# Mutating a nanobody against an acylphosphatase-like protein

A methionine on a helix offers its flexible, oily side chain at the binding site of this target, an acylphosphatase-like domain-containing protein from Methylobacteriaceae. Alanines, leucines and several charged residues share the surface.

Target sequence: MKPTDDSTVETAEIQIRGRIDAEAFREFVSLYSRRLDLQGECELVDVDALTIVVRGRKALVAMLATACSLGPARSMVHDIRISVRPNDPSSLRQQSRAPDSY

Starting nanobody: QVQLVESGGGLVQAGGSLRLSCAASGIILSSADVGWYRQAPGKERELVAGISEDDDETYYADSVKGRFTISRDNAKNTVYLQMNSLKPEDTAVYYCAAAYEGETVKVYWGQGTQVTVSS

The two are predicted to dock like this:
Amino acid sequence: MKPTDDSTVETAEIQIRGRIDAEAFREFVSLYSRRLDLQGECELVDVDALTIVVRGRKALVAMLATACSLGPARSMVHDIRISVRPNDPSSLRQQSRAPDSY
Amino acid sequence: QVQLVESGGGLVQAGGSLRLSCAASGIILSSADVGWYRQAPGKERELVAGISEDDDETYYADSVKGRFTISRDNAKNTVYLQMNSLKPEDTAVYYCAAAYEGETVKVYWGQGTQVTVSS
């Protein structure tokens, strides 16, 4: 019942390439997402690539990407890309326990 | 060649004020999302304030909200951080960073400027 629905929220993918310590980067993303009031999760992790699916205000998504350029210790980020995910709610139909509403 | 140069740091007594400047060459800051970050010894670098390239949306960390103000002067290609009511806990090296979105996100960091707040 809280008036907290914001229509300026976007869902984006932050695509990071480099030398990635996946566990350290997951913790980094979790911490920064919480600090920035973003809903961020690592969706794809590879030895040299990481995709972060993030939902929140566009400006804060950009700030998360900026922080990721340094990343956690022992990571070396070479490239960062941001793309806005298509507006398709079915991409969240993984039988998750997501809240009843957006 | 892109370069960000921070200035305006120094030693100040608690309760005092400082204004940091981040002057850019080789990139136009009005087209970038710009943030101020700080790092104290033994601590992680944290975002302090940010200003969006869109319509100057701003963000402030809870620890500085109401005391710090980020602003942009497009004519001088410079972003500022006005820091008021400074506390010893604000002691850190302050870095400005600019993110420029194209096919890839290019991030440029300054070298940092020291702020020391004495009690």

The structures and binding effects described here, however believable, are computed rather than measured. Numbering is sequential along each chain, with no antibody scheme.

Initially, the binder's framework covers that methionine, M63, along with target T66 and L70. Its CDR2 loop forms salt bridges with target R57 and K58, while CDR3 runs beside target I80 to I82. Each variant is built on and compared with the reference, the best design so far.

## I to A at position 51

Q: Would ordering this variant give me a better binder?

A: No, a far worse one is predicted. Binder I51 in CDR2 only grazes target M63, yet alanine leaves no reliable binding pose. The larger side chain may support the nanobody's own fold.

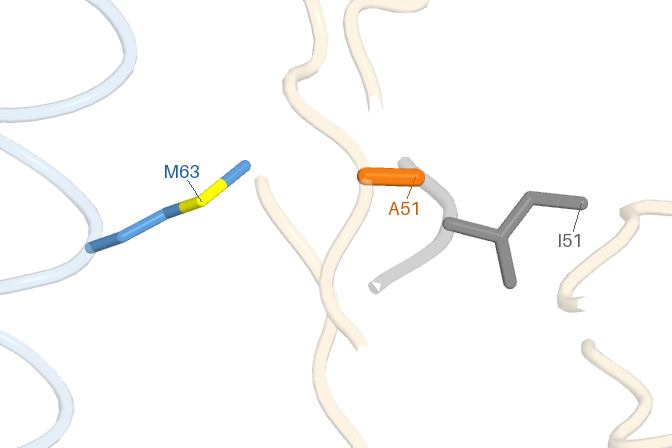
I to A at position 51 near target M63, with the old side chain gray, the new one orange and the target blue. Each close-up shows one of several predicted models, with close polar atoms joined by dashes; some don't hold up in repeat predictions, and the text doesn't count them.

## E to S at position 101, E to V at position 103

Q: Do these mutations make the binder less sticky?

A: No, it is modelled as about equally sticky. Both CDR3 positions stay marginal: 101 loses a faint contact with target A62 but still brushes I82, and 103 brushes target R81 either way.

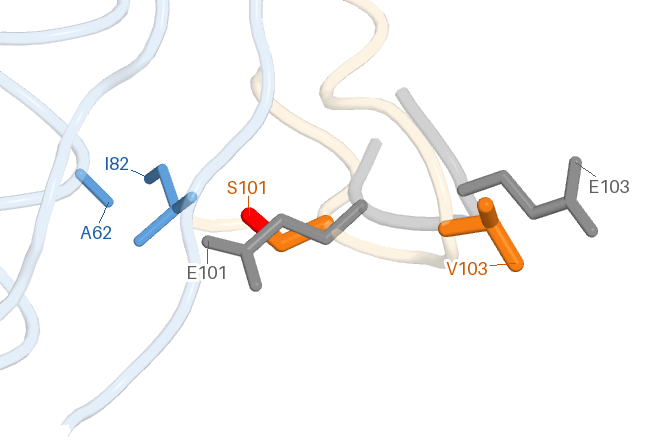
E to S at position 101 and E to V at position 103, with target A62 and I82.

## V to I at position 34, G to R at position 50

Q: Does this pair favour binding or disfavour it?

A: It strongly disfavours predicted binding. Binder V34 (CDR1) and G50 (CDR2) lightly touch target M63, and the variant finds no convincing pose. Arginine may not fit in glycine's space, though neither mutation is tested alone.

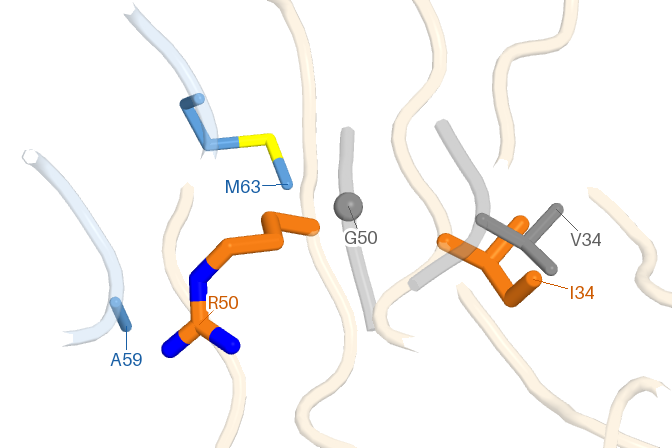
V to I at position 34 and G to R at position 50, with target A59 and M63.

## T to E at position 104

Q: What does this mutation do to affinity?

A: Computed affinity is essentially unchanged. This CDR3 position still rests against target R81 and now also meets the acidic D79, so attraction and repulsion may cancel.

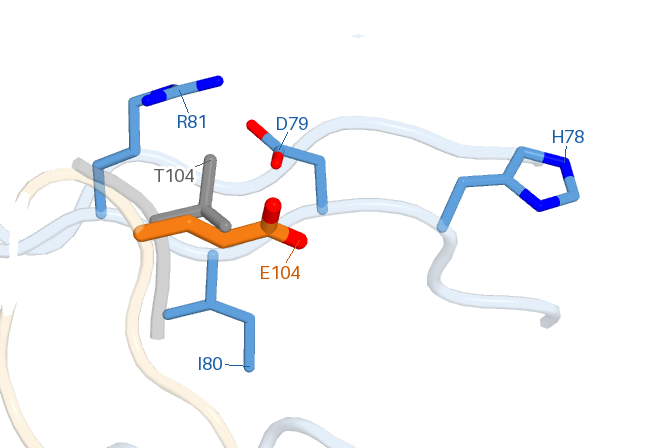
T to E at position 104, with target H78 through R81.

## T to I at position 58

Q: Does this mutation improve binding?

A: No, the prediction is roughly neutral. Either CDR2 side chain hardly reaches target R57. New contacts elsewhere, from binder L47 to target Y32 and binder E57 to target A59, bring no evident benefit.

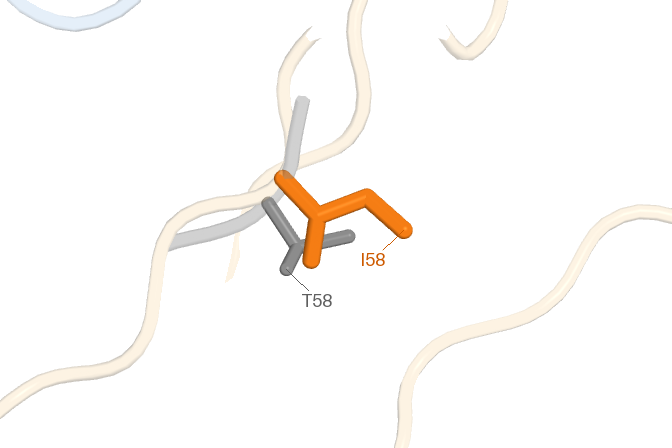
T to I at position 58, with no target residue close enough to draw.

## E to R at position 101

Q: How does this mutation rate for binding?

A: Beneficial, by prediction. Binder E101 only skims target A62 and I82. Arginine forms a salt bridge with target E10, hydrogen bonds to the K58 backbone and lies against I82. Its reach and positive charge probably supply what serine could not. This variant becomes the reference.

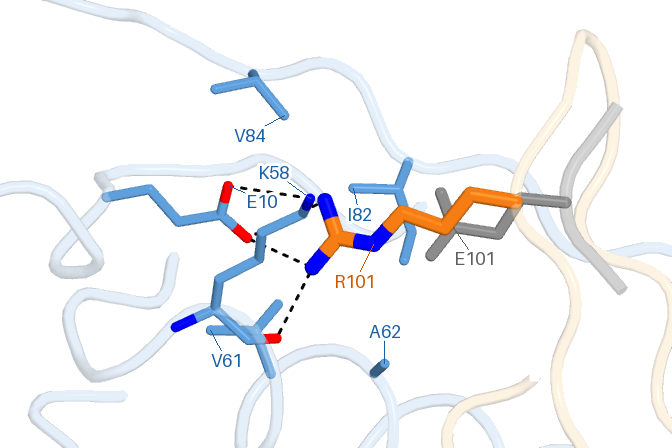
E to R at position 101, with target E10, K58 and I82.

## D to G at position 33, E to P at position 53

Q: Would ordering this pair get me a better binder?

A: No, a much worse one is expected. In the reference, binder D33 (CDR1) sits against target A62, and binder E53 (CDR2) pairs with target K58. The variant has no dependable pose. Lost charges or altered loop shapes could be responsible.

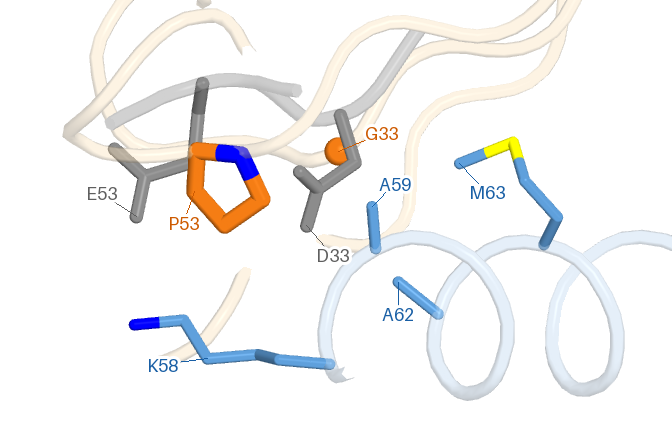
D to G at position 33 and E to P at position 53, with target K58 and A62.

## I to L at position 51

Q: Does the binder become less sticky with this mutation?

A: No, its predicted grip is about the same. Leucine grazes target M63 as isoleucine does, while binder E57 gains packing against target R57. Unlike alanine, leucine plausibly keeps enough bulk to support the fold.

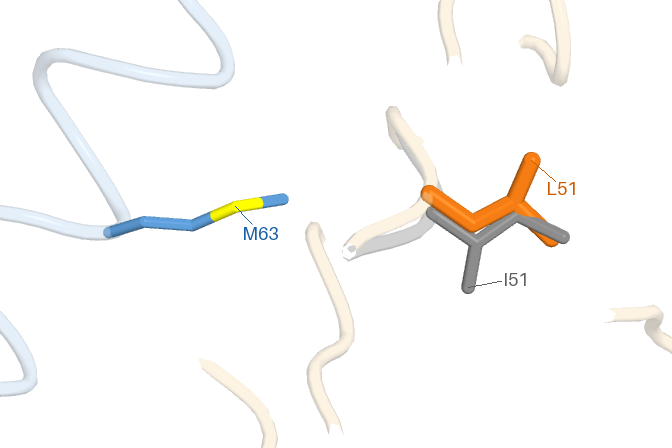
I to L at position 51, with target M63.

## D to W at position 33

Q: Is binding favoured or disfavoured by this mutation?

A: Heavily disfavoured, the modelling suggests. Binder D33 fits against target A62, whereas the tryptophan variant cannot be placed with confidence. The large ring may crowd the helix, and it also removes a charge.

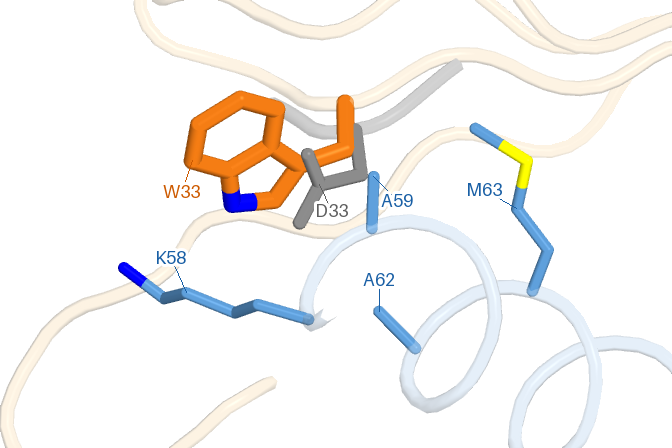
D to W at position 33, laid onto the earlier design's pose, with target K58, A59, A62 and M63.

## D to V at position 33, E to R at position 53

Q: What do these mutations do to affinity?

A: They lower predicted affinity sharply. Binder V33 keeps the contact with target A62 and adds M63, but binder R53 replaces a salt bridge to target K58 with neighbouring positive charges. Repulsion is a likely contributor, though losing D33 may also matter.

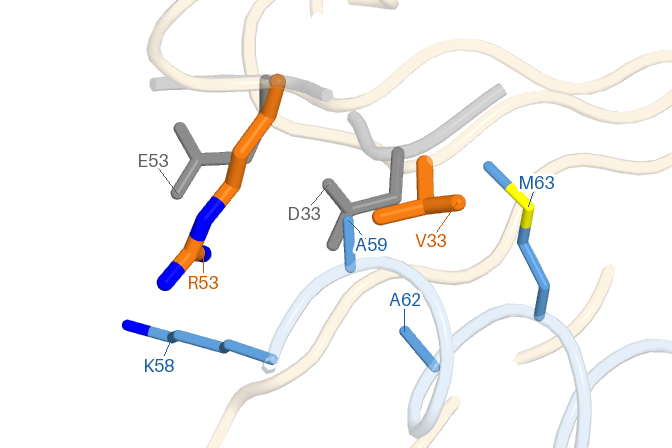
D to V at position 33 and E to R at position 53, with target K58, A62 and M63.

## S to M at position 52

Q: Does this variant bind better?

A: No, it is predicted to bind worse. Binder S52 in CDR2 scarcely meets target A59, while methionine presses against it. The added contact does not explain the loss, though space may be tight.

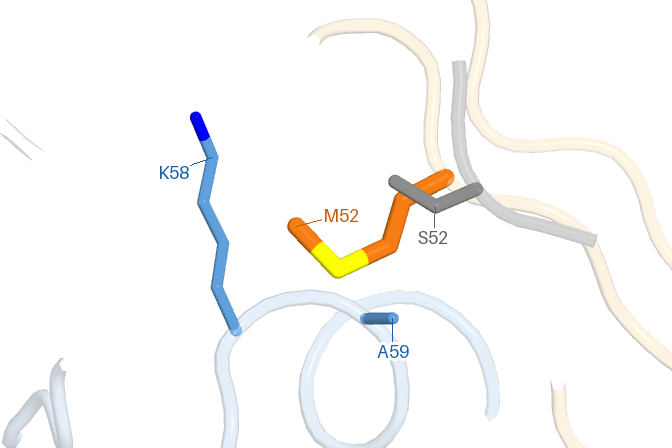
S to M at position 52, with target K58 and A59.

## E to D at position 53, V to I at position 107

Q: How should this pair be rated?

A: Beneficial for modelled binding. Binder D53 keeps the salt bridge to target K58 with a shorter side chain. In CDR3, I107 stays against target T66 but loses S69, and binder E57 gains packing on target R57. The fit may be snugger, but neither mutation can be credited alone. Both join the reference.

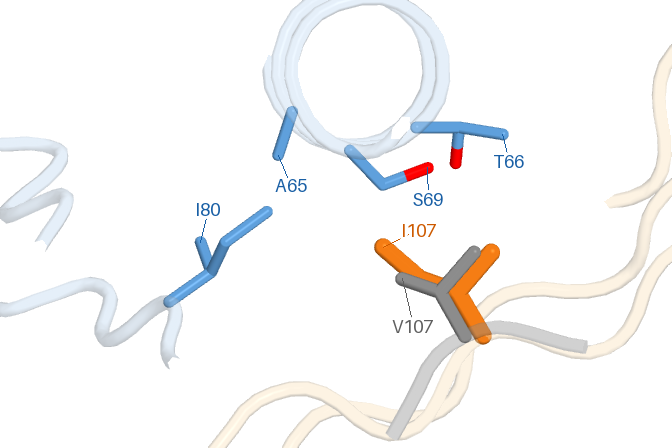
V to I at position 107, with target A65, T66, S69 and I80.

## D to N at position 33

Q: Would I get a better binder by ordering this variant?

A: No, the prediction is a far worse binder. Binder D33 now touches target A59 and A62, while asparagine retains only A62. Since the two are similar in size, charge or hydrogen bonding probably matters, perhaps through nearby target K58.

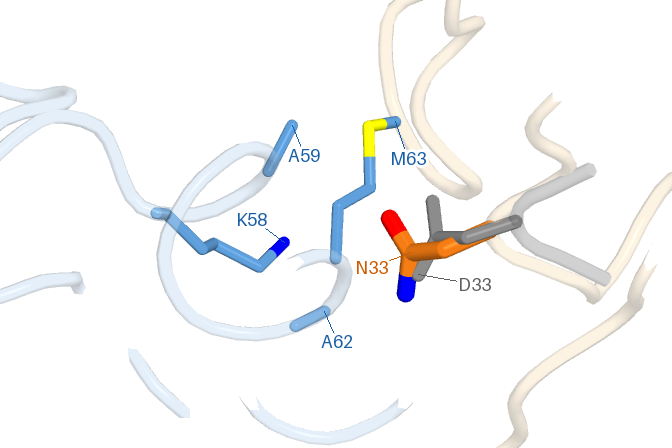
D to N at position 33, with target K58, A59 and A62.

## E to K at position 103

Q: Is this variant less sticky toward the target?

A: Yes, it is computed to be less sticky. In the current reference, binder E103 forms a salt bridge with target R81. Lysine loses it and merely brushes target I82. Valine was tolerated in an earlier pair, when the reference lacked this bridge, so the cost may reflect context or charge reversal.

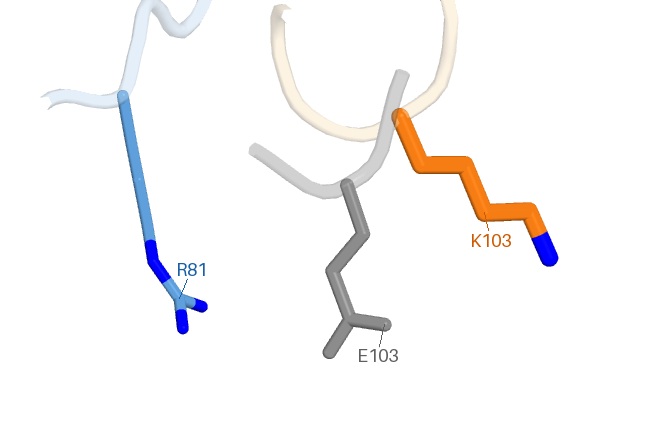
E to K at position 103, with target R81.

## A to Y at position 99

Q: Does this mutation favour or disfavour binding?

A: It favours predicted binding. Binder A99 in CDR3 hardly reaches target A62 and T66, whereas tyrosine settles against A62 and A65, probably filling space above these small residues. Binder E44 also gains contacts with target P72 and A73.

There are apparent costs: binder R101 leaves target I82 and nears the positive K58, binder Y59 loses a hydrogen bond to the target R35 backbone, and binder T104 comes off target R81. The variant becomes the reference.

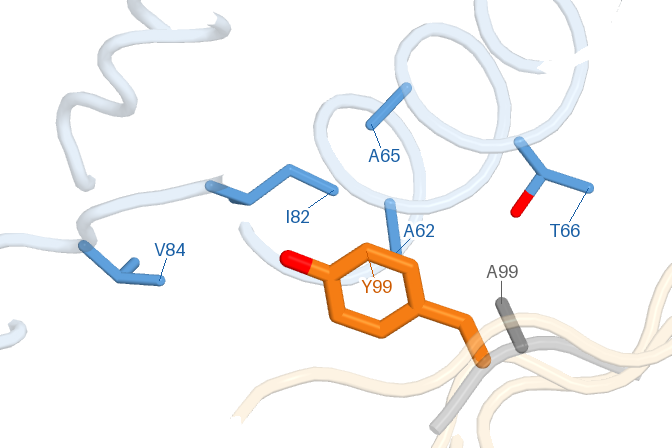
A to Y at position 99, with target A62, A65 and T66.

## S to I at position 52, D to W at position 53

Q: What happens to affinity with this pair?

A: It is expected to fall. Binder I52 makes firmer contact with target A59 than serine does, but binder W53 gives up the salt bridge to target K58 and finds no lasting partner. Either mutation could contribute, and neither is kept.

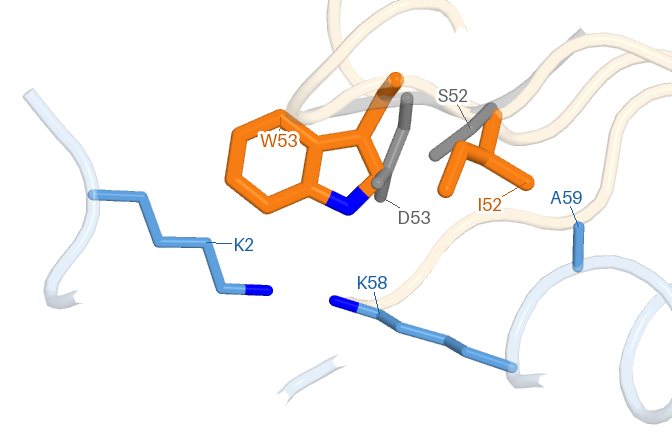
S to I at position 52 and D to W at position 53, with target K58 and A59.

## The resulting design

The best design carries E to D at position 53, A to Y at position 99, E to R at position 101 and V to I at position 107. It is predicted to bind far better than the start, with a confidently modelled interface.

Final sequence: QVQLVESGGGLVQAGGSLRLSCAASGIILSSADVGWYRQAPGKERELVAGISDDDDETYYADSVKGRFTISRDNAKNTVYLQMNSLKPEDTAVYYCAAYYRGETVKIYWGQGTQVTVSS

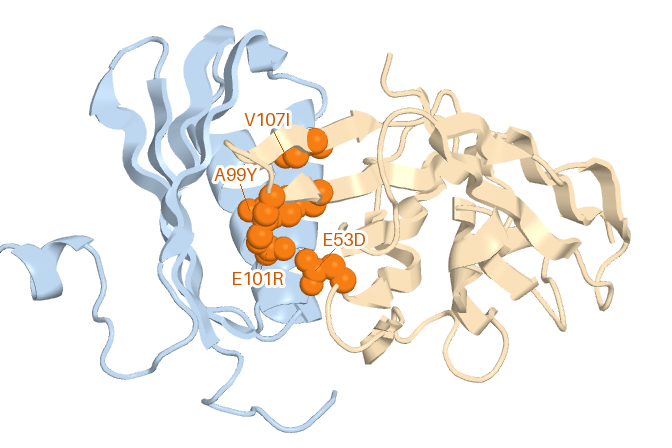
The final complex, with the target pale blue, the binder pale orange and the mutated side chains as orange spheres.

## What this target wants

The predictions favour hydrophobic and aromatic cover for the target's helical face: binder Y37, L47, Y59, I107 and W109 over target L60, M63, T66 and L70, binder Y99 over target A62 and A65. On the adjoining strand, target I82 takes binder V105.

Around that core, they favour complementary charges. Binder R101 meets target E10, while binder E46, D53 and E57 meet target R35, K58 and R57, respectively.

They also favour keeping aspartate at binder position 33, a bulky aliphatic residue at 51 and a small residue at 52. Positive charge at 103 is best avoided, as are, on the less certain evidence of paired mutations, arginine at 50 and loss of the acid at 53.